Editing a minibinder against fission yeast Tum1

The target was Tum1, a probable 3-mercaptopyruvate sulfurtransferase from Schizosaccharomyces pombe: MFSVGKKISFILPIKGVLQKLKDNAQKTVLLDATWYLPTDTKNGKKEYLESRLPGAQYFDIDEAKDHKNPLPHMLPPADEFASYVGKLGIDRNTNVIIYDRKGFFSSPRVFWTFKVFGHEHVFLFPNAFNAWKTEGLELETGEPRTPKPVVYEGAKLNKDLVASFDDIVKVIESPDAAGVHIVDARAHERFLGNVPESRPGLASGHIPTSINIPFTETTAAGITAPKPEEDLEKVFSSHGLTDKSVPIITSCGSGVTASVLFAALKECGFKDVRVYDESWSGYGKRANEDSSLLATGP

The starting design was an 80-residue minibinder: DKYVRIRISGVDPELLRLFAEEVQRIAEKYGVKVEIYVDGDTIEITLRGLSEDTAEWLILELRFLAYELGIKVEVEFRKE

The predicted pose of the binder on its target:
């Protein structure tokens, strides 16, 4: 990719997307990662089957998960990830460009998943459908294209991108010595503990020592795109996140919106960012049974 | 003329402010006109000057934002 200064290295404008799609030297696969909340009347798979960016494959975050774990959206085992993406025609050398119909909501979760398993040629395409239409390009309808399956070799979980419950406990037991910021992407009222959780058995509140940056503070036009990098830096600095070498762990309800913060932080050059995959779905159960794990208020 | 109208009532003022601020940011990006009317604990936001495609995407984003903030919204889209 040709660029000048601080560039959009993994967040691509439409011209960058089109350039990669035209490049015959390296295969590019578009992924539709559209996912809606269970209470939504829309269904991402159904919408994908009706229309999509030309040649896009569907990445289903509810299928590409650890089916043996009762928590939602947990990362799959590495060999199951490899099998899943290989069936979509993706090998280690494939450029993967990920979009979602909301713009910048569920696609960062899939981006993070690829990074976790060591896939370096992965990119985000925010506001994809509007950008596609504005460029005068047509959507694909009818039967989706069938990819030729390939073997994905070398998928291995990168622990430097994933935080465990034990990692969280180490931070809250010795916050100054740990030197790690825990950042909660959930809505402010959930963080404060002012509203009940929608799932039974979860405490209302947040991880002690954590700060709240609702993920919508990092997005523009609702959730259609990330804010420009300059504005993202203002958001993070206003919350005390100025040293890009300090480790950060993002958390949310189930790991989806924590990945929006992951992508935004990485775009701003934060070097050590991990997602706490269990997020509140796992932590909130423990905090309900052990008040030393729970904080409320500012 | 096409418009999207959002009605919200019985919501914590801080959540309502955050929601309205995000709606205004969306409106600025797309050149959409925003009218906000407040009556007690009820707010009505009307977005005008948008295409049908933009309206569909806006409604999805508004419903998601409302869900994440824990608020109930009534959303409608009209063509005149």
């Amino acid at each position: 990719m040709f660029s000048v200064g601080k560039k959009i290295s993994f967040i691509l404008p439409i011209k960058g997307v089109l350039q990669k799609l035209k490049d015959n030297a390296q295969k590019t696969v578009l992924l539709d990662a559209t996912w809606y909340l269970p209470t939504d009347t829309k269904n991402g798979k159904k919408e994908y089957l009706e229309s999509r960016l030309p040649g896009a494959q569907y990445f289903d975050i509810d299928e590409a998960k650890d089916h043996k774990n009762p928590l939602p959206h947990m990362l799959p085992p590495a060999d199951e990830f490899a099998s899943y993406v290989g069936k979509l025609g993706i090998d280690r050398n494939t450029n993967v460009i990920i979009y979602d119909r909301k713009g910048f909501f569920s696609s960062p979760r899939v981006f993070w998943t690829f990074k976790v398993f060591g896939h370096e040629h992965v990119f985000l395409f925010p506001n994809a459908f509007n950008a596609w239409k504005t460029e005068g390009l047509e959507l694909e309808t009818g039967e989706p294209r069938t990819p030729k399956p390939v073997v994905y070799e070398g998928a291995k979980l990168n622990k430097d991108l994933v935080a465990s419950f034990d990692d969280i406990v180490k931070v809250i037991e010795s916050p100054d010595a740990a030197g790690v910021h825990i950042v909660d992407a959930r809505a402010h009222e959930r963080f404060l503990g002012n509203v009940p959780e929608s799932r039974p058995g979860l405490a209302s509140g947040h991880i002690p020592t954590s700060i709240n940056i609702p993920f919508t503070e990092t997005t523009a036009a609702g959730i259609t795109a990330p804010k420009p990098e300059e504005d993202l830096e203002k958001v993070f600095s206003s919350h005390g996140l100025t040293d890009k070498s300090v480790p950060i762990i993002t958390s949310c309800g189930s790991g989806v919106t924590a990945s929006v913060l992951f992508a935004a932080l990485k775009e701003c050059g934060f070097k050590d960012v991990r997602v706490y995959d269990e997020s509140w779905s796992g932590y909130g159960k423990r905090a309900n049974e052990d008040s030393s794990l729970l904080a409320t208020g500012p | 003329d096409k418009y999207v109208r959002i009605r919200i009532s019985g919501v914590d003022p801080e959540l309502l402010r955050l929601f309205a601020e995000e709606v205004q940011r969306i409106a600025e990006k797309y050149g959409v006109k925003v009218e906000i009317y407040v009556d007690g604990d009820t707010i009505e936001i009307t977005l005008r000057g948008l295409s049908e495609d933009t309206a569909e995407w806006l409604i999805l984003e508004l419903r998601f934002l409302a869900y994440e903030l824990g608020i109930k919204v009534e959303v409608e889209f009209r063509k005149e």

The site on the target was made largely of loops, with some helical residues. It offered nonpolar side chains (Tyr36, Leu37, Phe105, Val195, Phe215, Ile223), charged ones (Lys42, Lys102, Glu189, Arg190) and a stretch of small residues at Ala221 and Gly222. All structures and binding effects here were model predictions, and experiments might show something different.

Each trial edited the best binder so far, called the parent sequence. At first this was the starting design, which could not be placed on the target with confidence.

Trial 1 made K29F in the binder's first helix and Y67S in its second. Predicted binding was unchanged and still poor. Adding an aromatic ring to one helix and removing one from the other produced no reliable pose, and both edits were dropped.

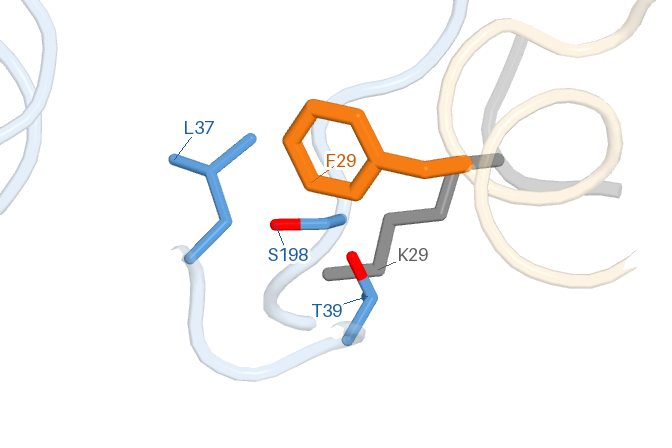
K29F is shown near target Leu37, Thr39 and Ser198, with the old binder laid onto the new pose, the old side chain gray, the new one orange and target residues blue. Dashes in these pictures mark polar contacts in a single prediction; the text follows the consensus of the predictions, so the two can differ.

Trial 2 paired L18K in the first helix with L69M in the second, and came out level with the start in the prediction. One leucine became charged and the other more flexible, but the binder's position remained uncertain. Neither edit was kept.

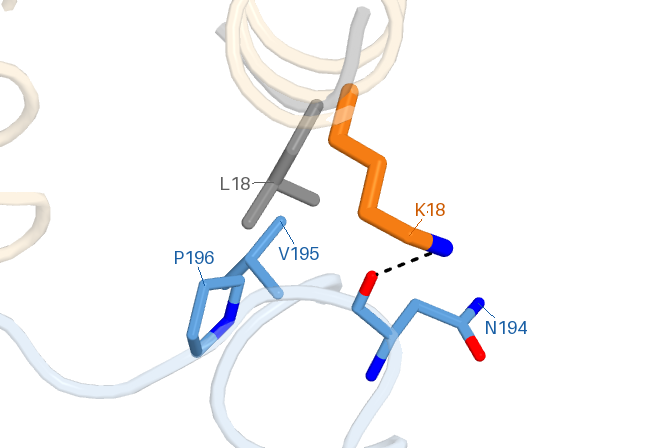
L18K is shown near target Asn194, Val195 and Pro196, with the old binder overlaid on the new pose.

Trial 3 combined L18K with L60F and F64W in the second helix. Predicted binding was improved, though the pose was still too doubtful to supply contacts. Positions 60 and 64 lay about a helical turn apart, so the two rings may have formed a shared nonpolar patch. L18K had brought no gain in trial 2, but no edit here was isolated. All three entered the parent sequence.

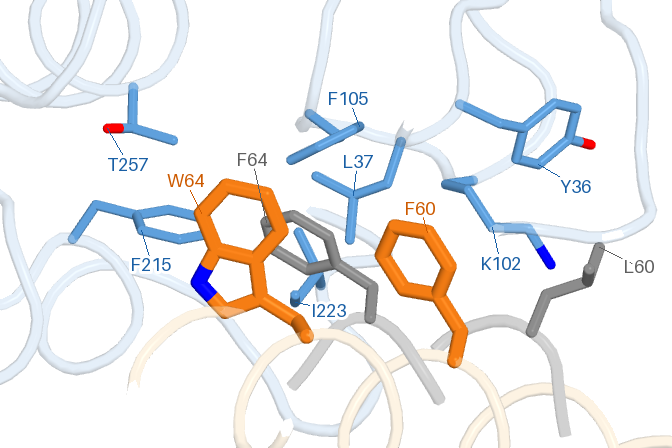
F64W and L60F are shown with target Tyr36, Leu37, Lys102, Phe105, Phe215, Ile223 and Thr257.

Trial 4 made Q24I in the first helix, D53E in the second and G70D in a loop. Predicted binding was about the same. Without a dependable pose, there were no contacts to interpret, and the edits were set aside.

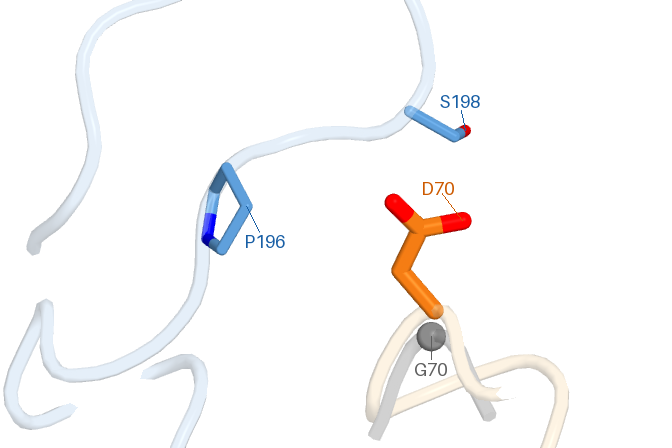
G70D is shown with target Pro196 and Ser198.

Trial 5 introduced L15I and K18M in the first helix and F60M in the second. Together they were predicted to weaken binding. Losing the charge at 18 or the ring at 60 may have undone part of the earlier gain, and isoleucine generally suits helices less well than leucine. Neither design had a settled pose to distinguish these explanations, and the parent sequence stood.

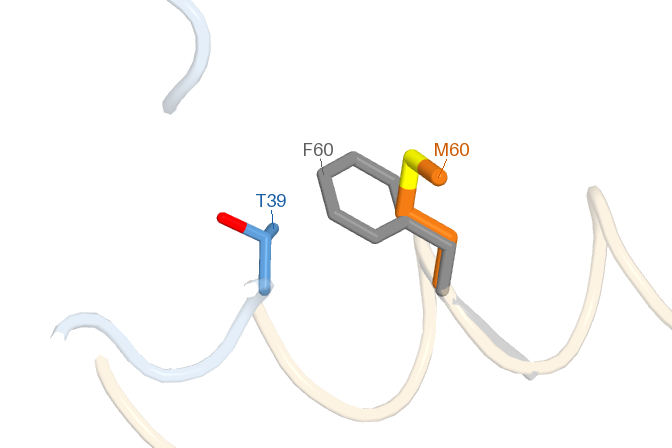
F60M is shown near target Thr39, with the old binder superimposed on the new pose.

Trial 6 tested V32I, in a binder loop, and left predicted binding essentially unchanged. One extra carbon did nothing to resolve the binder's placement, and Val32 stayed.

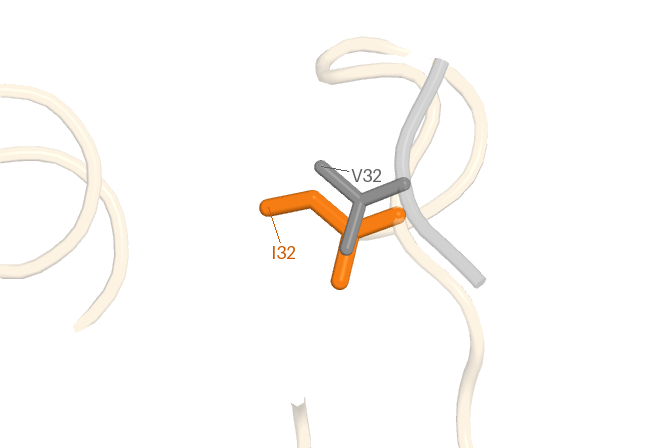
V32I is shown with no target residue close enough to draw.

Trial 7 joined D41G in a loop to E61Y in the second helix, and came out far ahead in the prediction. The binder now took a well-defined pose, with Tyr61 against target Thr216, while Gly41 made no lasting contact. A tyrosine ring can cover a threonine's methyl group without the cost of burying a carboxylate, which made E61Y the likelier cause. Both edits were carried forward.

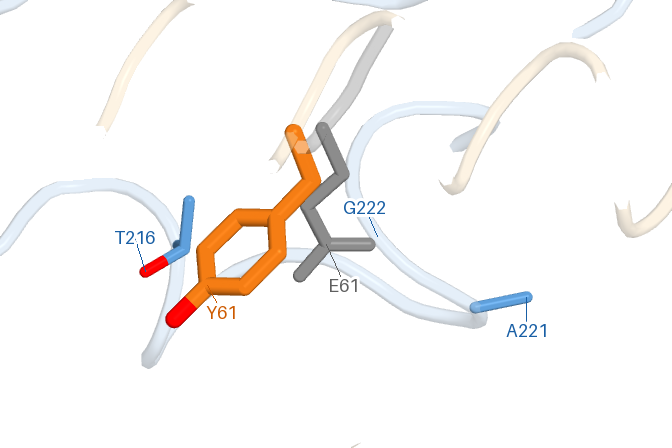
E61Y is shown with target Thr216, Ala221 and Gly222.

Trial 8 made the loop edit G40N, and predicted binding hardly moved. Neither residue at 40 held a contact with the target. Elsewhere, binder Asp53 gained a salt bridge to target Lys102 and binder Glu56 settled against that lysine, while binder Tyr30 lost its packing with target Ala221. These shifts may have offset each other. The edit was not adopted.

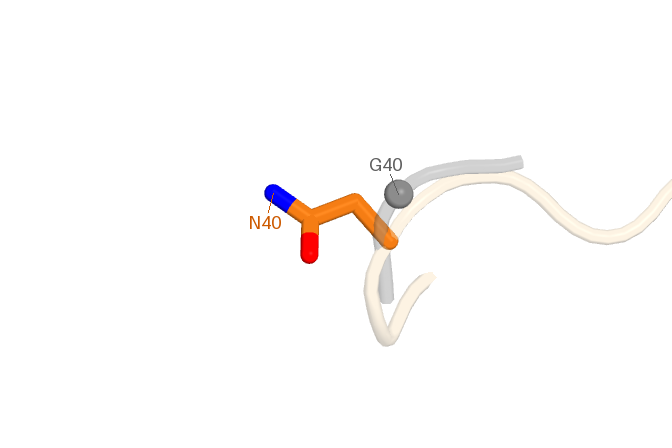
G40N is shown without target residues, none being near enough.

Trial 9 combined Q24I, the reversal G41D and the second-helix edit T54L. It came out slightly behind in the prediction and was discarded. None of these positions steadily touched the target before or after. Binder Trp57 lost contact with target Thr224, and binder Arg63 with target Asp40, suggesting a small indirect cost. The pose survived the return of Asp41.

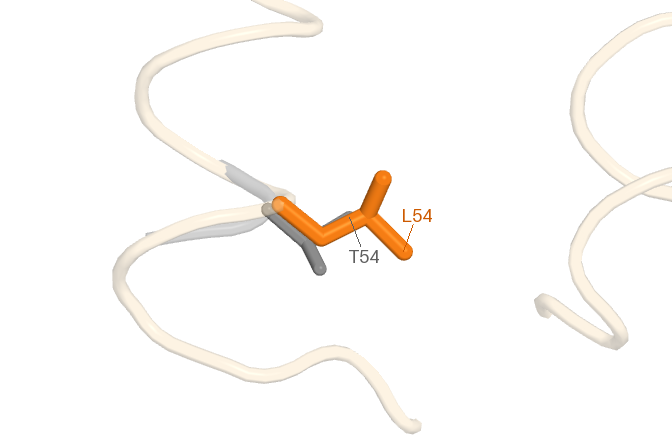
T54L is shown with no target residue in drawing range.

Trial 10 again made Q24I and G41D, this time with Y61E. Predicted binding was greatly reduced. The ring that had rested on target Thr216 was gone, and so was the defined pose. Since the other two edits had been largely tolerated in trial 9, the comparison pointed to Tyr61 as the main source of the gain in trial 7. The parent sequence was retained.

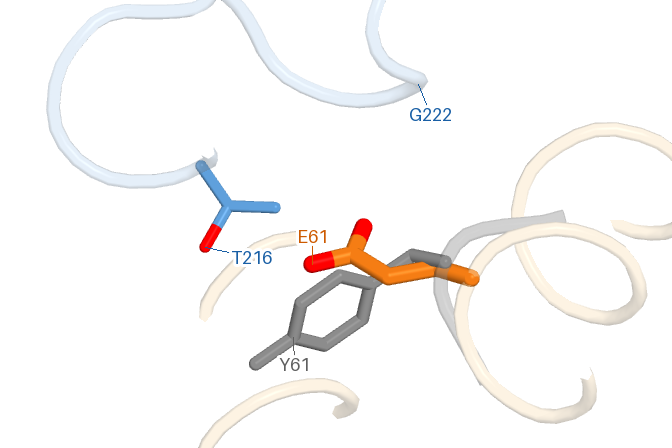
Y61E is shown with target Thr216 and Gly222.

Trial 11 put Q24I and G41D together with E22L in the first helix. The set was predicted to weaken binding and was not kept. The edited positions had no stable target contacts in either design. Binder Trp57 exchanged target Thr224 for Ile223, and binder Leu69 gained target Val195. The Thr224 contact had also vanished in trial 9, but these shifts did not clearly explain the loss.

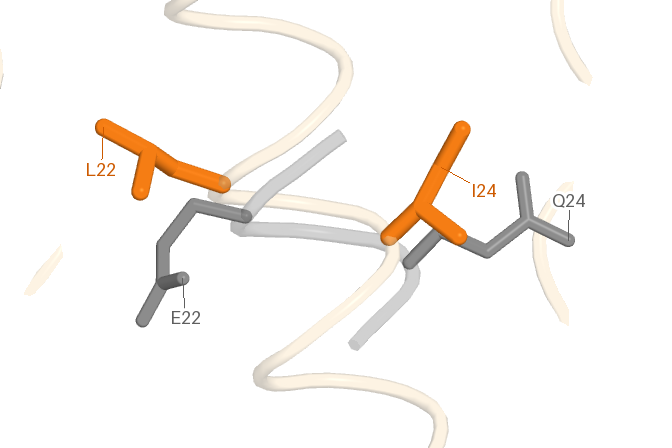
E22L and Q24I are shown with no target residue near enough to include.

Trial 12 made the loop edits D12N and G40N along with L69M, and came out ahead in the prediction. Asn12 brushed target Asn194, where Asp12 had made no steady contact. Leu69 had packed against target Glu189, whereas Met69 lightly touched both Glu189 and Val195. Asn40 still held no contact and had been neutral alone, so the gain probably involved the other edits. Removing a negative charge near this acidic part of the site, or adding methionine's flexible reach, may have helped, though such faint contacts were thin evidence. All three edits joined the parent sequence.

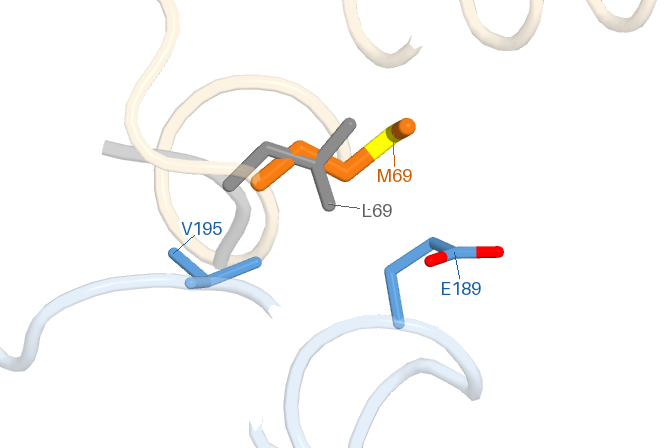
L69M is shown with target Glu189 and Val195.

Trial 13 introduced L15E and Y30F in the first helix and F60N in the second. Predicted binding was sharply reduced, the pose became uncertain, and the edits were rejected. In the parent sequence, Leu15 lay against target Glu189 and Val195, where a glutamate would probably be repelled. Tyr30 hydrogen-bonded to the backbone of target Ala221 and Gly222, presumably through the hydroxyl that phenylalanine lacks. Phe60 nestled among target Tyr36, Lys102, Phe105 and Ile223, a largely nonpolar setting ill suited to a small, polar asparagine. Any of the three could have caused the loss.

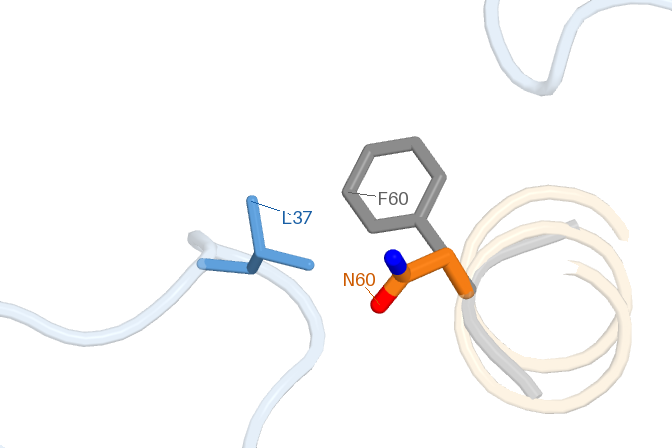
F60N is shown near target Leu37, with the old binder laid onto the new pose.

Trial 14 made W57H and Y67Q, both in the second helix. It fell far behind in the prediction, with no reliable pose, and neither edit was kept. Trp57 had covered target Ala221, Gly222 and Thr224, and Tyr67 had rested on target Leu37 and Thr39. The smaller, more polar replacements probably covered these surfaces less well, although their separate effects were unknown.

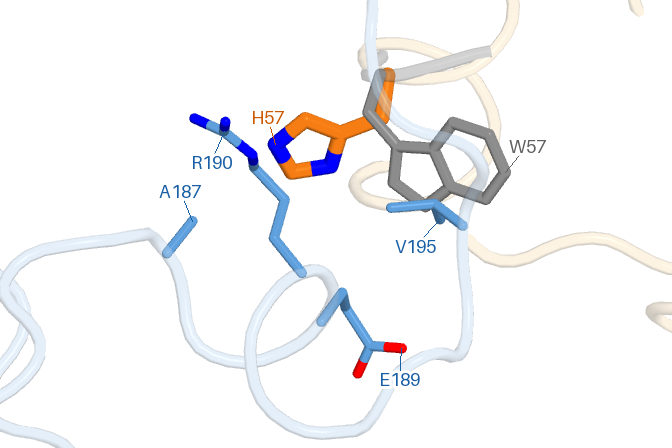
W57H is shown near target Ala187, Glu189, Arg190 and Val195, with the old binder overlaid on the new pose.

The best design overall came from trial 12. It carried D12N, L18K, G40N, D41G, L60F, E61Y, F64W and L69M, and was far ahead of the start in the prediction, with a confidently modelled interface.

Its sequence was: DKYVRIRISGVNPELLRKFAEEVQRIAEKYGVKVEIYVDNGTIEITLRGLSEDTAEWLIFYLRWLAYEMGIKVEVEFRKE

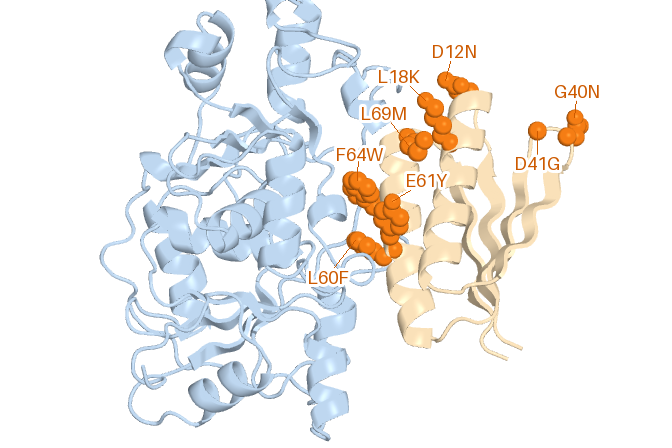
The whole final complex is shown with the target pale blue, the binder pale orange and the side chains that differ from the start as orange spheres.

Against this target, the predictions favored an aromatic face along the binder's second helix. Trp57 covered the target loop around Gly222, Phe60 met target Tyr36 and Phe105, and Tyr61 met target Thr216. Trp64 lay against target Leu37, Ala187, Phe215 and Thr216, and Tyr67 against target Leu37 and Thr39. The evidence was clearest for Tyr61, while the other rings' contributions were not separated from accompanying edits.

Around that face, the favored design matched the target's charges. Binder Lys18 formed a salt bridge with target Glu189, and binder Glu56 with target Lys42 and Lys102. Binder Glu68 paired with target Arg190 and hydrogen-bonded to the backbone of target Ala187. None of these pairings was tested alone. The first helix added a nonpolar side chain at 15 and a hydrogen-bonding tyrosine at 30.

The predictions disfavored glutamate at 61, and sets of edits that shrank the interface rings or made them polar, including one that also put an acid at 15 and removed the hydroxyl at 30. Sets that added nonpolar side chains away from the interface, at 22, 24 and 54, brought no predicted benefit.